The surface that this nanobody covered on its target, cobalt-precorrin 5A hydrolase from Phyllobacteriaceae, took in the edge of a beta strand, the helical stretches beside it and some neighbouring loops. CDR3 lay along the strand, while CDR2 and part of the framework met the helical and loop residues.

The target's sequence was: MIVAGIGCRRGVSSEQVLAAVESALEPYGLSPELLSGLATAKQKAGEKAIIEAGHALRLPVFLVDGPALQMVSLRSMTKSAASMAATGSPSVSETAALAATGQRSRLLGPRTIHGPVTCAIAVDGDTP

The starting nanobody's sequence was: ELQLVESGGGLVQAGGSLTVSCAASGFTFRDHNMGWSRQAPGKERELVAAIFPDGVINYADTVKGRFTISRDNAKNTLYLQMNSLKPEDTAMYYCAAVVRERTGGIITFSIYWGQGTQVTVSG

In silico complex, binder last:
């Protein structure tokens, strides 16, 4: 199971989200069809761009509530003051990916930044 | 039915030790991110310790070296051993689990809290 976690500013486009996902996968030689889903903070559920990106990739979008993001926050590789203020999480992209991947999840690396969008990739412990 | 039931709280002198536990039921205990949070009067709830299915453990800086989180998967029980207790450790201690919920085709990852157990450190 491979999940892309998404953080973004308000009003981003679905194209910006898609570009950020592709950029995050490139260093690992992965393509978007290998993803099991997109994940983001529950408070980002109103951002149409993330939902539209999920439709374009034919992937489910997982929503992670604030307290669940906070529990996995000790595992994040990145700390962002803006993310902490908005969500209580040092990195929405990293913590949403970890929370949604579930069992023995790990980040492949720190979040990437692509314009107004951040993306992090998590895999479960059953992924070789 | 998912349940988290904390126990083991009480009154203890500063410098003392106390272990609180959380009995879990209604879900596959070993597969969930779990932890302890605390809330002191007039303060926000803060994460104290977390334990993950892969065995990774993380502590808040305020408790490192004094508190130990552990889980017993055979008993579906989470523990927090608290040593060298200070008056500022006085709080309601909550067990927490991250659960996956499906509602109307939407998948949400939410935290479920127990009712808490009171720890009071005097002196």
């Amino acid at each position: 199971m491979i999940v892309a976690g998404i953080g973004c500013r308000r009003g981003v486009s679905s194209e910006q989200v898609l570009a950020a996902v592709e950029s995050a996968l490139e260093p690992y030689g992965l393509s978007p069809e290998l993803l099991s889903g997109l994940a983001t903070a529950k408070q980002k559920a109103g951002e149409k761009a993330i939902i539209e990106a999920g439709h374009a990739l034919r992937l489910p979008v997982f929503l992670v509530d604030g307290p669940a993001l906070q529990m996995v926050s000790l595992r994040s590789m990145t700390k962002s003051a803006a993310s902490m203020a908005a969500t209580g999480s040092p990195s929405v992209s990293e913590t949403a990916a970890l929370a949604a991947t579930g069992q023995r999840s790990r980040l492949l690396g720190p979040r990437t930044i692509h314009g107004p969008v951040t993306c992090a990739i998590a895999v479960d412990g059953d992924t070789p | 039915e998912l349940q988290l039931v904390e126990s083991g709280g009480g009154l203890v002198q500063a410098g003392g030790s106390l272990t609180v536990s959380c009995a879990a039921s209604g879900f596959t205990f070993r597969d969930h991110n779990m932890g302890w949070s605390r809330q002191a009067p007039g303060k926000e709830r803060e994460l104290v310790a977390a334990i993950f299915p892969d065995g990774v453990i993380n502590y808040a800086d305020t408790v490192k070296g004094r508190f130990t989180i552990s889980r017993d998967n055979a008993k579906n029980t989470l523990y927090l051993q608290m040593n060298s207790l200070k008056p500022e450790d006085t709080a309601m201690y909550y067990c927490a689990a991250v659960v996956r919920e499906r509602t109307g085709g939407i998948i949400t990852f939410s935290i479920y809290w127990g009712q808490g157990t009171q720890v009071t450190v005097s002196g």

Numbering ran sequentially along each chain, without an antibody scheme. The structures and the direction of every change in binding were computed, and no measurement confirmed them.

The first round made Gly105Leu in CDR3, and the variant ranked higher than the start. Glycine had made no lasting contact, whereas leucine rested against the target's Pro60 and paired its backbone with that of Val61. The binder's Ile107 also gained a backbone hydrogen bond to target Val61, so replacing flexible glycine may have steadied the pairing of strands. This became the best design so far.

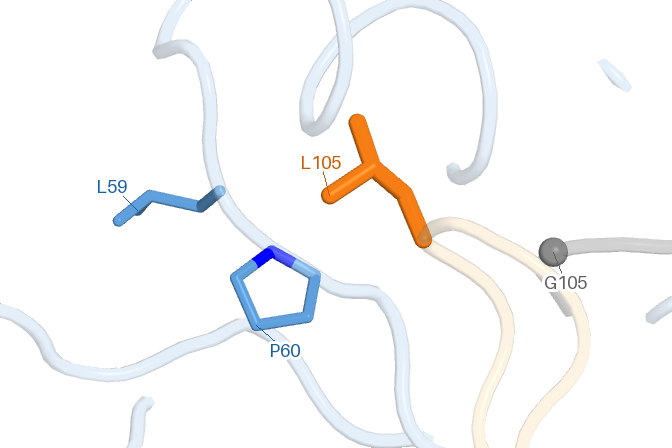
Gly105Leu is shown with the old residue in gray, laid onto the new pose, the new side chain in orange, and target Leu59 and Pro60 in blue. Dashes in these pictures mark polar contacts in a single prediction; some don't hold up in repeat predictions, and the text doesn't count them.

Next came Asn33His in CDR1, which lowered predicted affinity. Asparagine had only grazed the target's Met71 and Gln103. Histidine reached target Val72, but the binder's Ala50 and Trp113 lost their contacts with target Met71 and Pro67, perhaps because the ring shifted the fit.

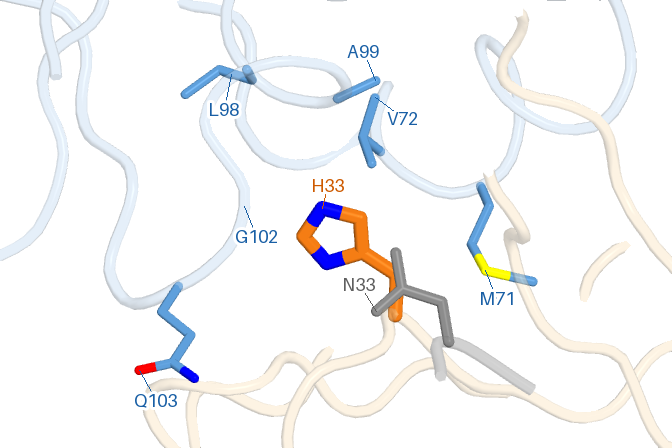
Asn33His is shown near target Met71, Val72 and Gln103.

Phe52Ile in CDR2 and Ile106Thr in CDR3 together ranked lower. Position 52 exchanged the target's Arg75 for Val72, and the smaller, more polar threonine kept target Leu63 but lost Ile51. Either mutation could have been responsible.

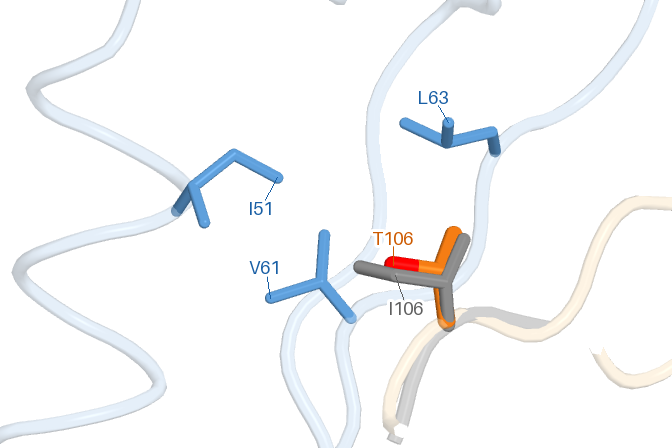
Ile106Thr appears with target Ile51, Val61 and Leu63.

Round four combined Leu105Val and Ile107Trp in CDR3, a pair predicted to be damaging. Their backbone hydrogen bonds survived, but the shorter valine no longer reached the target's Pro60, and tryptophan simply met target Phe62 as isoleucine had. Between them, the binder's Ile106 lost touch with target Ile51.

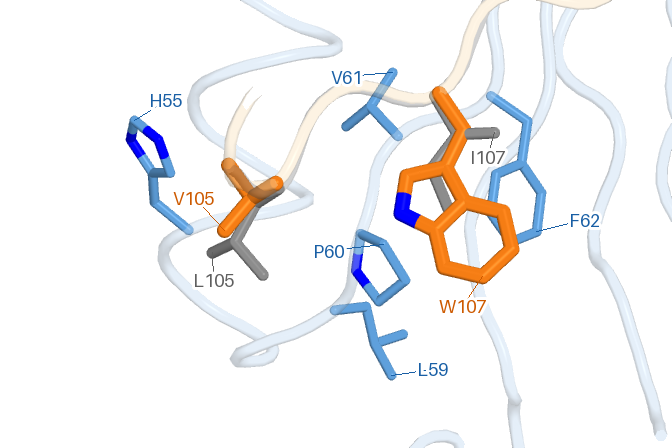
Leu105Val and Ile107Trp are drawn beside target Pro60, Val61 and Phe62.

Leu105Trp with Phe109Tyr, also in CDR3, was predicted to be tolerated, with little change in rank. Tryptophan spread across the target's Arg58, Leu59 and Pro60, while tyrosine kept phenylalanine's contacts with target Phe62, Val64 and Ala100. The pair was not carried forward.

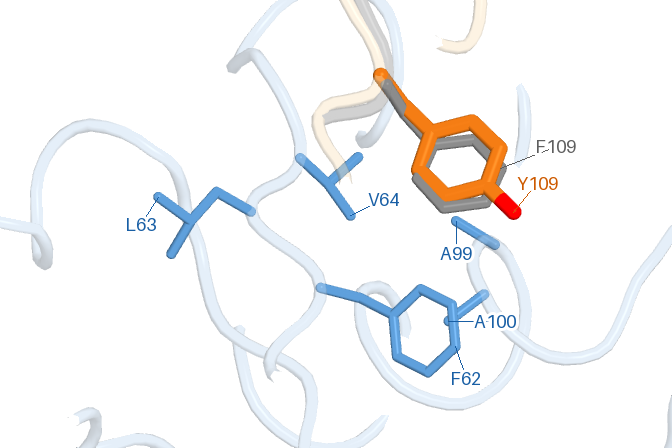
Phe109Tyr is shown among target Phe62, Val64 and Ala100.

Leu105Trp alone ranked about level with the best design so far. The ring added the target's Leu59 to the Pro60 contact, while binder Ile106 lost target Ile51. Extra bulk seemed to bring no net benefit, and leucine stayed.

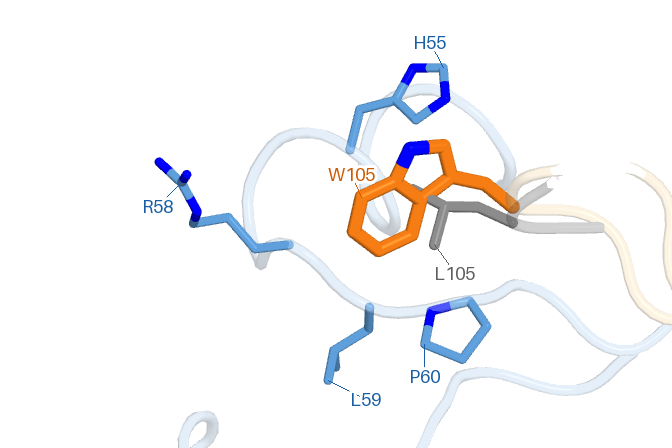
Leu105Trp appears beside target Arg58, Leu59 and Pro60.

In round seven, Asn33Tyr ranked lower. Unlike asparagine, tyrosine leaned on the target's Val72 and hydrogen-bonded to its backbone at Ala99, but the binder's Pro53 and Trp113 parted from target Gln103 and Pro67. Both rings tried here thus gained contact locally and lost it elsewhere, suggesting limited room.

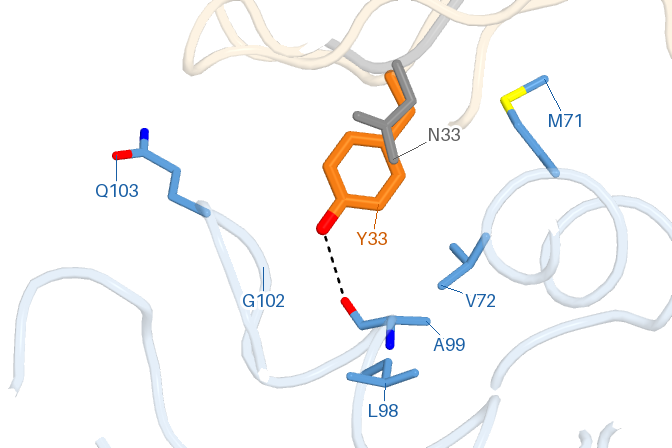
Asn33Tyr is drawn with target Val72, Ala99 and Gln103.

With Phe52Thr in CDR2, predicted affinity was far lower. Threonine still touched the target's Arg75, but other binder residues lost contacts with target Pro67, Ala68 and Met71. The large ring may have helped seat the nanobody against that whole helix.

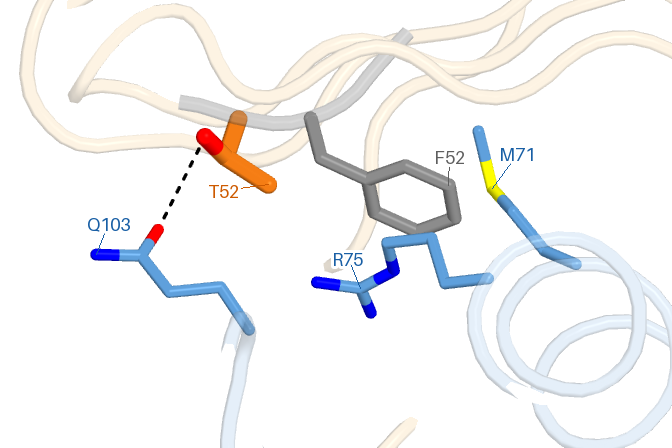
Phe52Thr is shown with target Met71, Arg75 and Gln103.

Phe52Tyr, at the same position, was predicted to be damaging. Tyrosine preserved the contact with the target's Arg75 and added a hydrogen bond to its Met71 backbone, so the contacts did not explain the result. Stripping water from the hydroxyl may have cost more than the bond repaid.

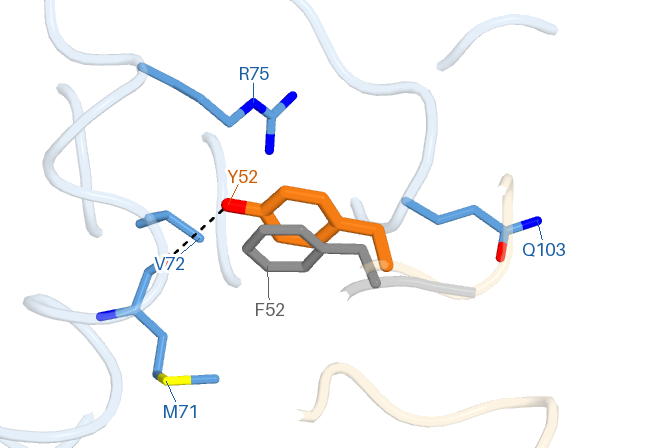
Phe52Tyr appears near target Met71, Val72 and Arg75.

Round ten brought Asn58Gly in CDR2 and Phe109Leu in CDR3, and predicted affinity was higher. Glycine largely gave up asparagine's contacts with the target's Leu74 and Arg75. Leucine kept the backbone bonds to target Leu63 and Asp65 and stayed against Phe62 and Val64, but met Ala99 in place of Ala100. Meanwhile the binder's Arg100 gained hydrogen bonds to the target backbone at both alanines. Neither mutation could be credited alone, and both joined Leu105 in the best design so far.

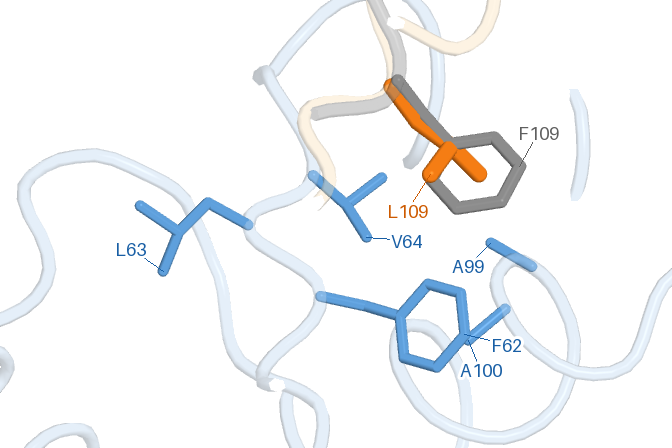
Phe109Leu is drawn among target Phe62, Val64, Ala99 and Ala100.

Thr108Asp in CDR3 left predicted affinity essentially unchanged. A simple contact with the target's Lys42 became a salt bridge, but such bridges often yield little where water competes for the charges, as it may have here. Threonine was retained.

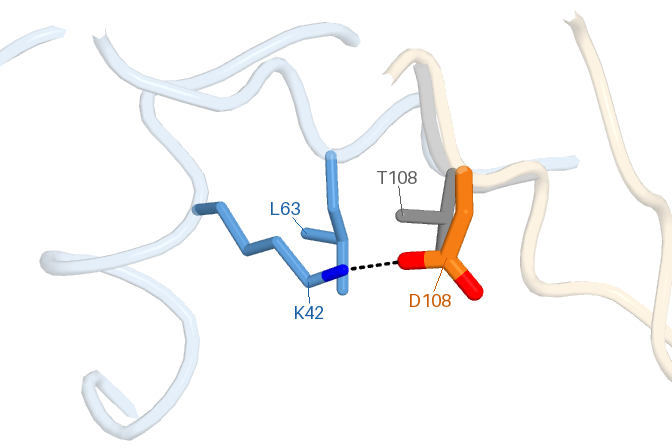
Thr108Asp is shown beside target Lys42 and Leu63.

Leu105Ile ranked about the same as its parent. Isoleucine held the backbone bond to the target's Val61 while trading Pro60 for Gly54 and His55, apparently an even exchange. Leucine remained.

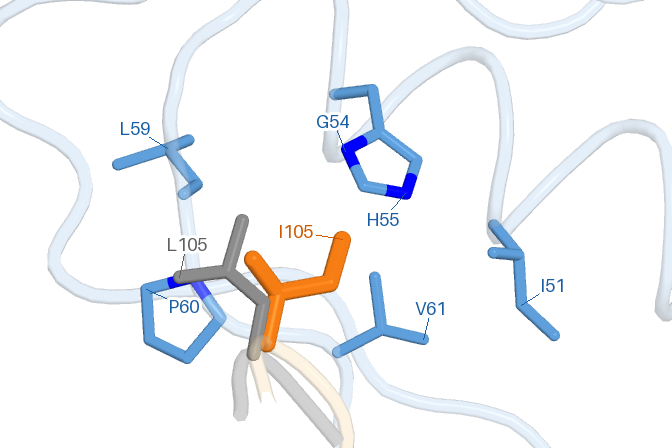
Leu105Ile appears with target Gly54, His55, Pro60 and Val61.

Asp54Tyr in CDR2 and Ile107Leu in CDR3 were together predicted to be severely damaging. Tyrosine lay against the target's Gln103 and Arg104 but forfeited aspartate's salt bridge to Arg75. Leucine kept isoleucine's contacts and added target Pro60, while binder Arg100 lost its bond to target Ala99. The missing salt bridge was a plausible cause, though no variant isolated it.

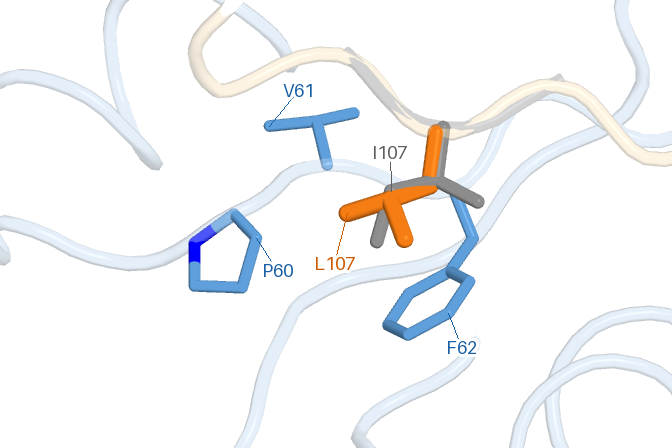
Ile107Leu is drawn beside target Pro60, Val61 and Phe62.

Round fourteen made Val98Glu in CDR3, which was predicted to be advantageous. Valine had sat against the target's Ala68 and Met71, whereas glutamate only brushed Met71 and Val72. The surroundings rearranged: binder Ile111 gained target Met71 but lost its hydrogen bond to Asp65, and binder Ala50 moved from target Met71 to Leu74. These exchanges offered no clear explanation for the gain. Glu98 entered the best design so far.

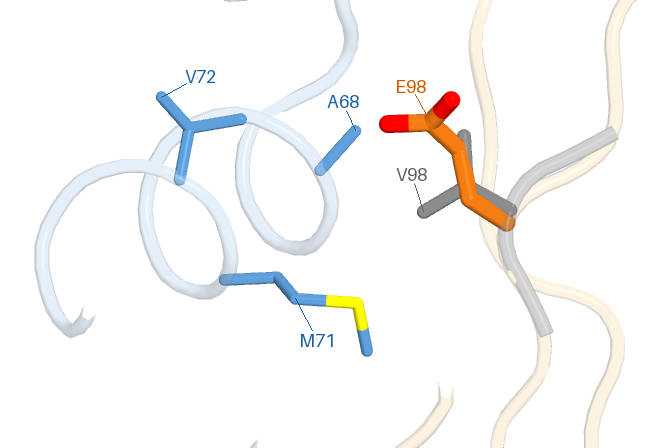
Val98Glu is shown near target Ala68, Met71 and Val72.

Leu105Arg and Thr108His, both in CDR3, were predicted to be tolerated without improving the rank. Arginine kept the backbone bond to the target's Val61 and swapped Pro60 for contact and a hydrogen bond with Arg58. Histidine lost target Lys42 and merely skimmed Leu63. Neither was kept.

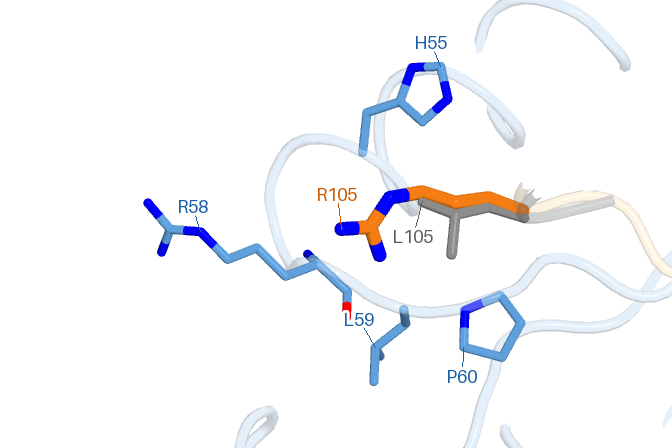
Leu105Arg appears beside target Arg58, Leu59 and Pro60.

Ile111Phe in CDR3 ranked lower. Phenylalanine touched the same target residues as isoleucine, Pro67, Ala68 and Met71, but contacts shifted in CDR2, where Phe52 lost target Val72 even as its neighbours gained partners. The larger ring may have nudged the binder along the helix.

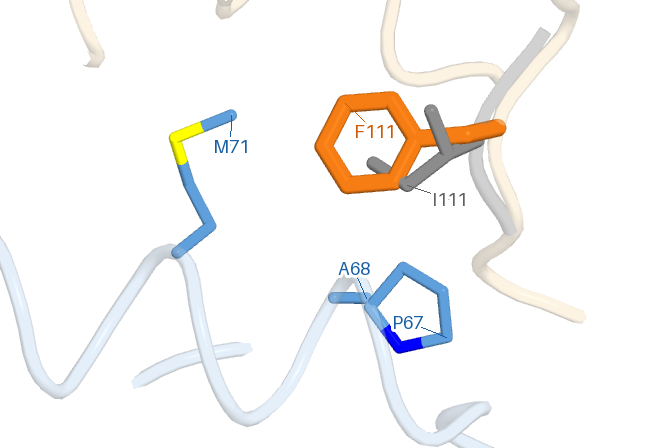
Ile111Phe is drawn with target Pro67, Ala68 and Met71.

With Arg100His in CDR3, predicted affinity hardly moved. Histidine lost arginine's hydrogen bonds to the target backbone at Ala99 and Ala100 and found no stable partner, suggesting that those bonds contributed little overall. Arginine stayed.

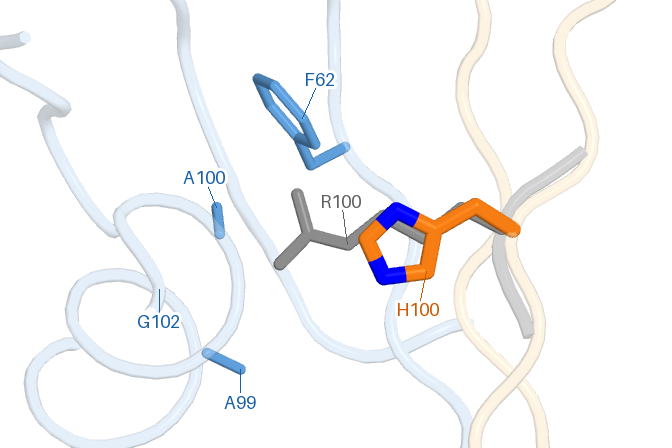
The binder's Arg100His is shown near target Phe62, Ala99 and Ala100.

The best design overall was therefore the one from round fourteen, carrying Asn58Gly, Val98Glu, Gly105Leu and Phe109Leu. It ranked far higher than the start, and its interface was predicted with confidence.

Its sequence was: ELQLVESGGGLVQAGGSLTVSCAASGFTFRDHNMGWSRQAPGKERELVAAIFPDGVIGYADTVKGRFTISRDNAKNTLYLQMNSLKPEDTAMYYCAAEVRERTGLIITLSIYWGQGTQVTVSG

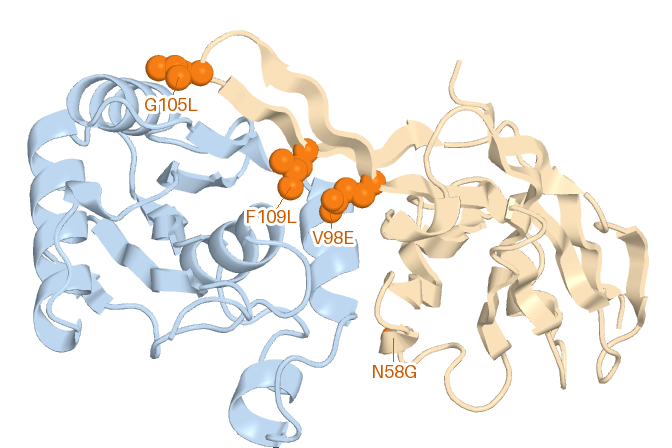
The final complex is shown with the target in pale blue, the binder in pale orange, and side chains that differ from the start as orange spheres.

So what did this target want from a binder? The predictions favored a CDR3 that paired its backbone with the target's Val61, Leu63 and Asp65 through positions 105, 107 and 109, and covered the nearby nonpolar surface with aliphatic side chains. In the binder, that meant isoleucine at 106 and 107, and leucine at 109, which arrived together with glycine at 58. Position 105 did better with leucine than glycine and also accepted isoleucine or tryptophan, while 100 and 108 tolerated the substitutions tried.

Against the target's helix and adjoining loop, the predictions favored the binder's Phe52 and negatively charged Asp54 beside target Arg75, Ile111 over target Pro67, Ala68 and Met71, and, for unclear reasons, glutamate at binder position 98. They disfavored rings at binder positions 33 and 111, a small or hydroxyl-bearing replacement at 52, and the paired mutations that removed Asp54, made 106 polar or put tryptophan at 107. An added hydrogen bond or salt bridge was not in itself enough to raise predicted affinity.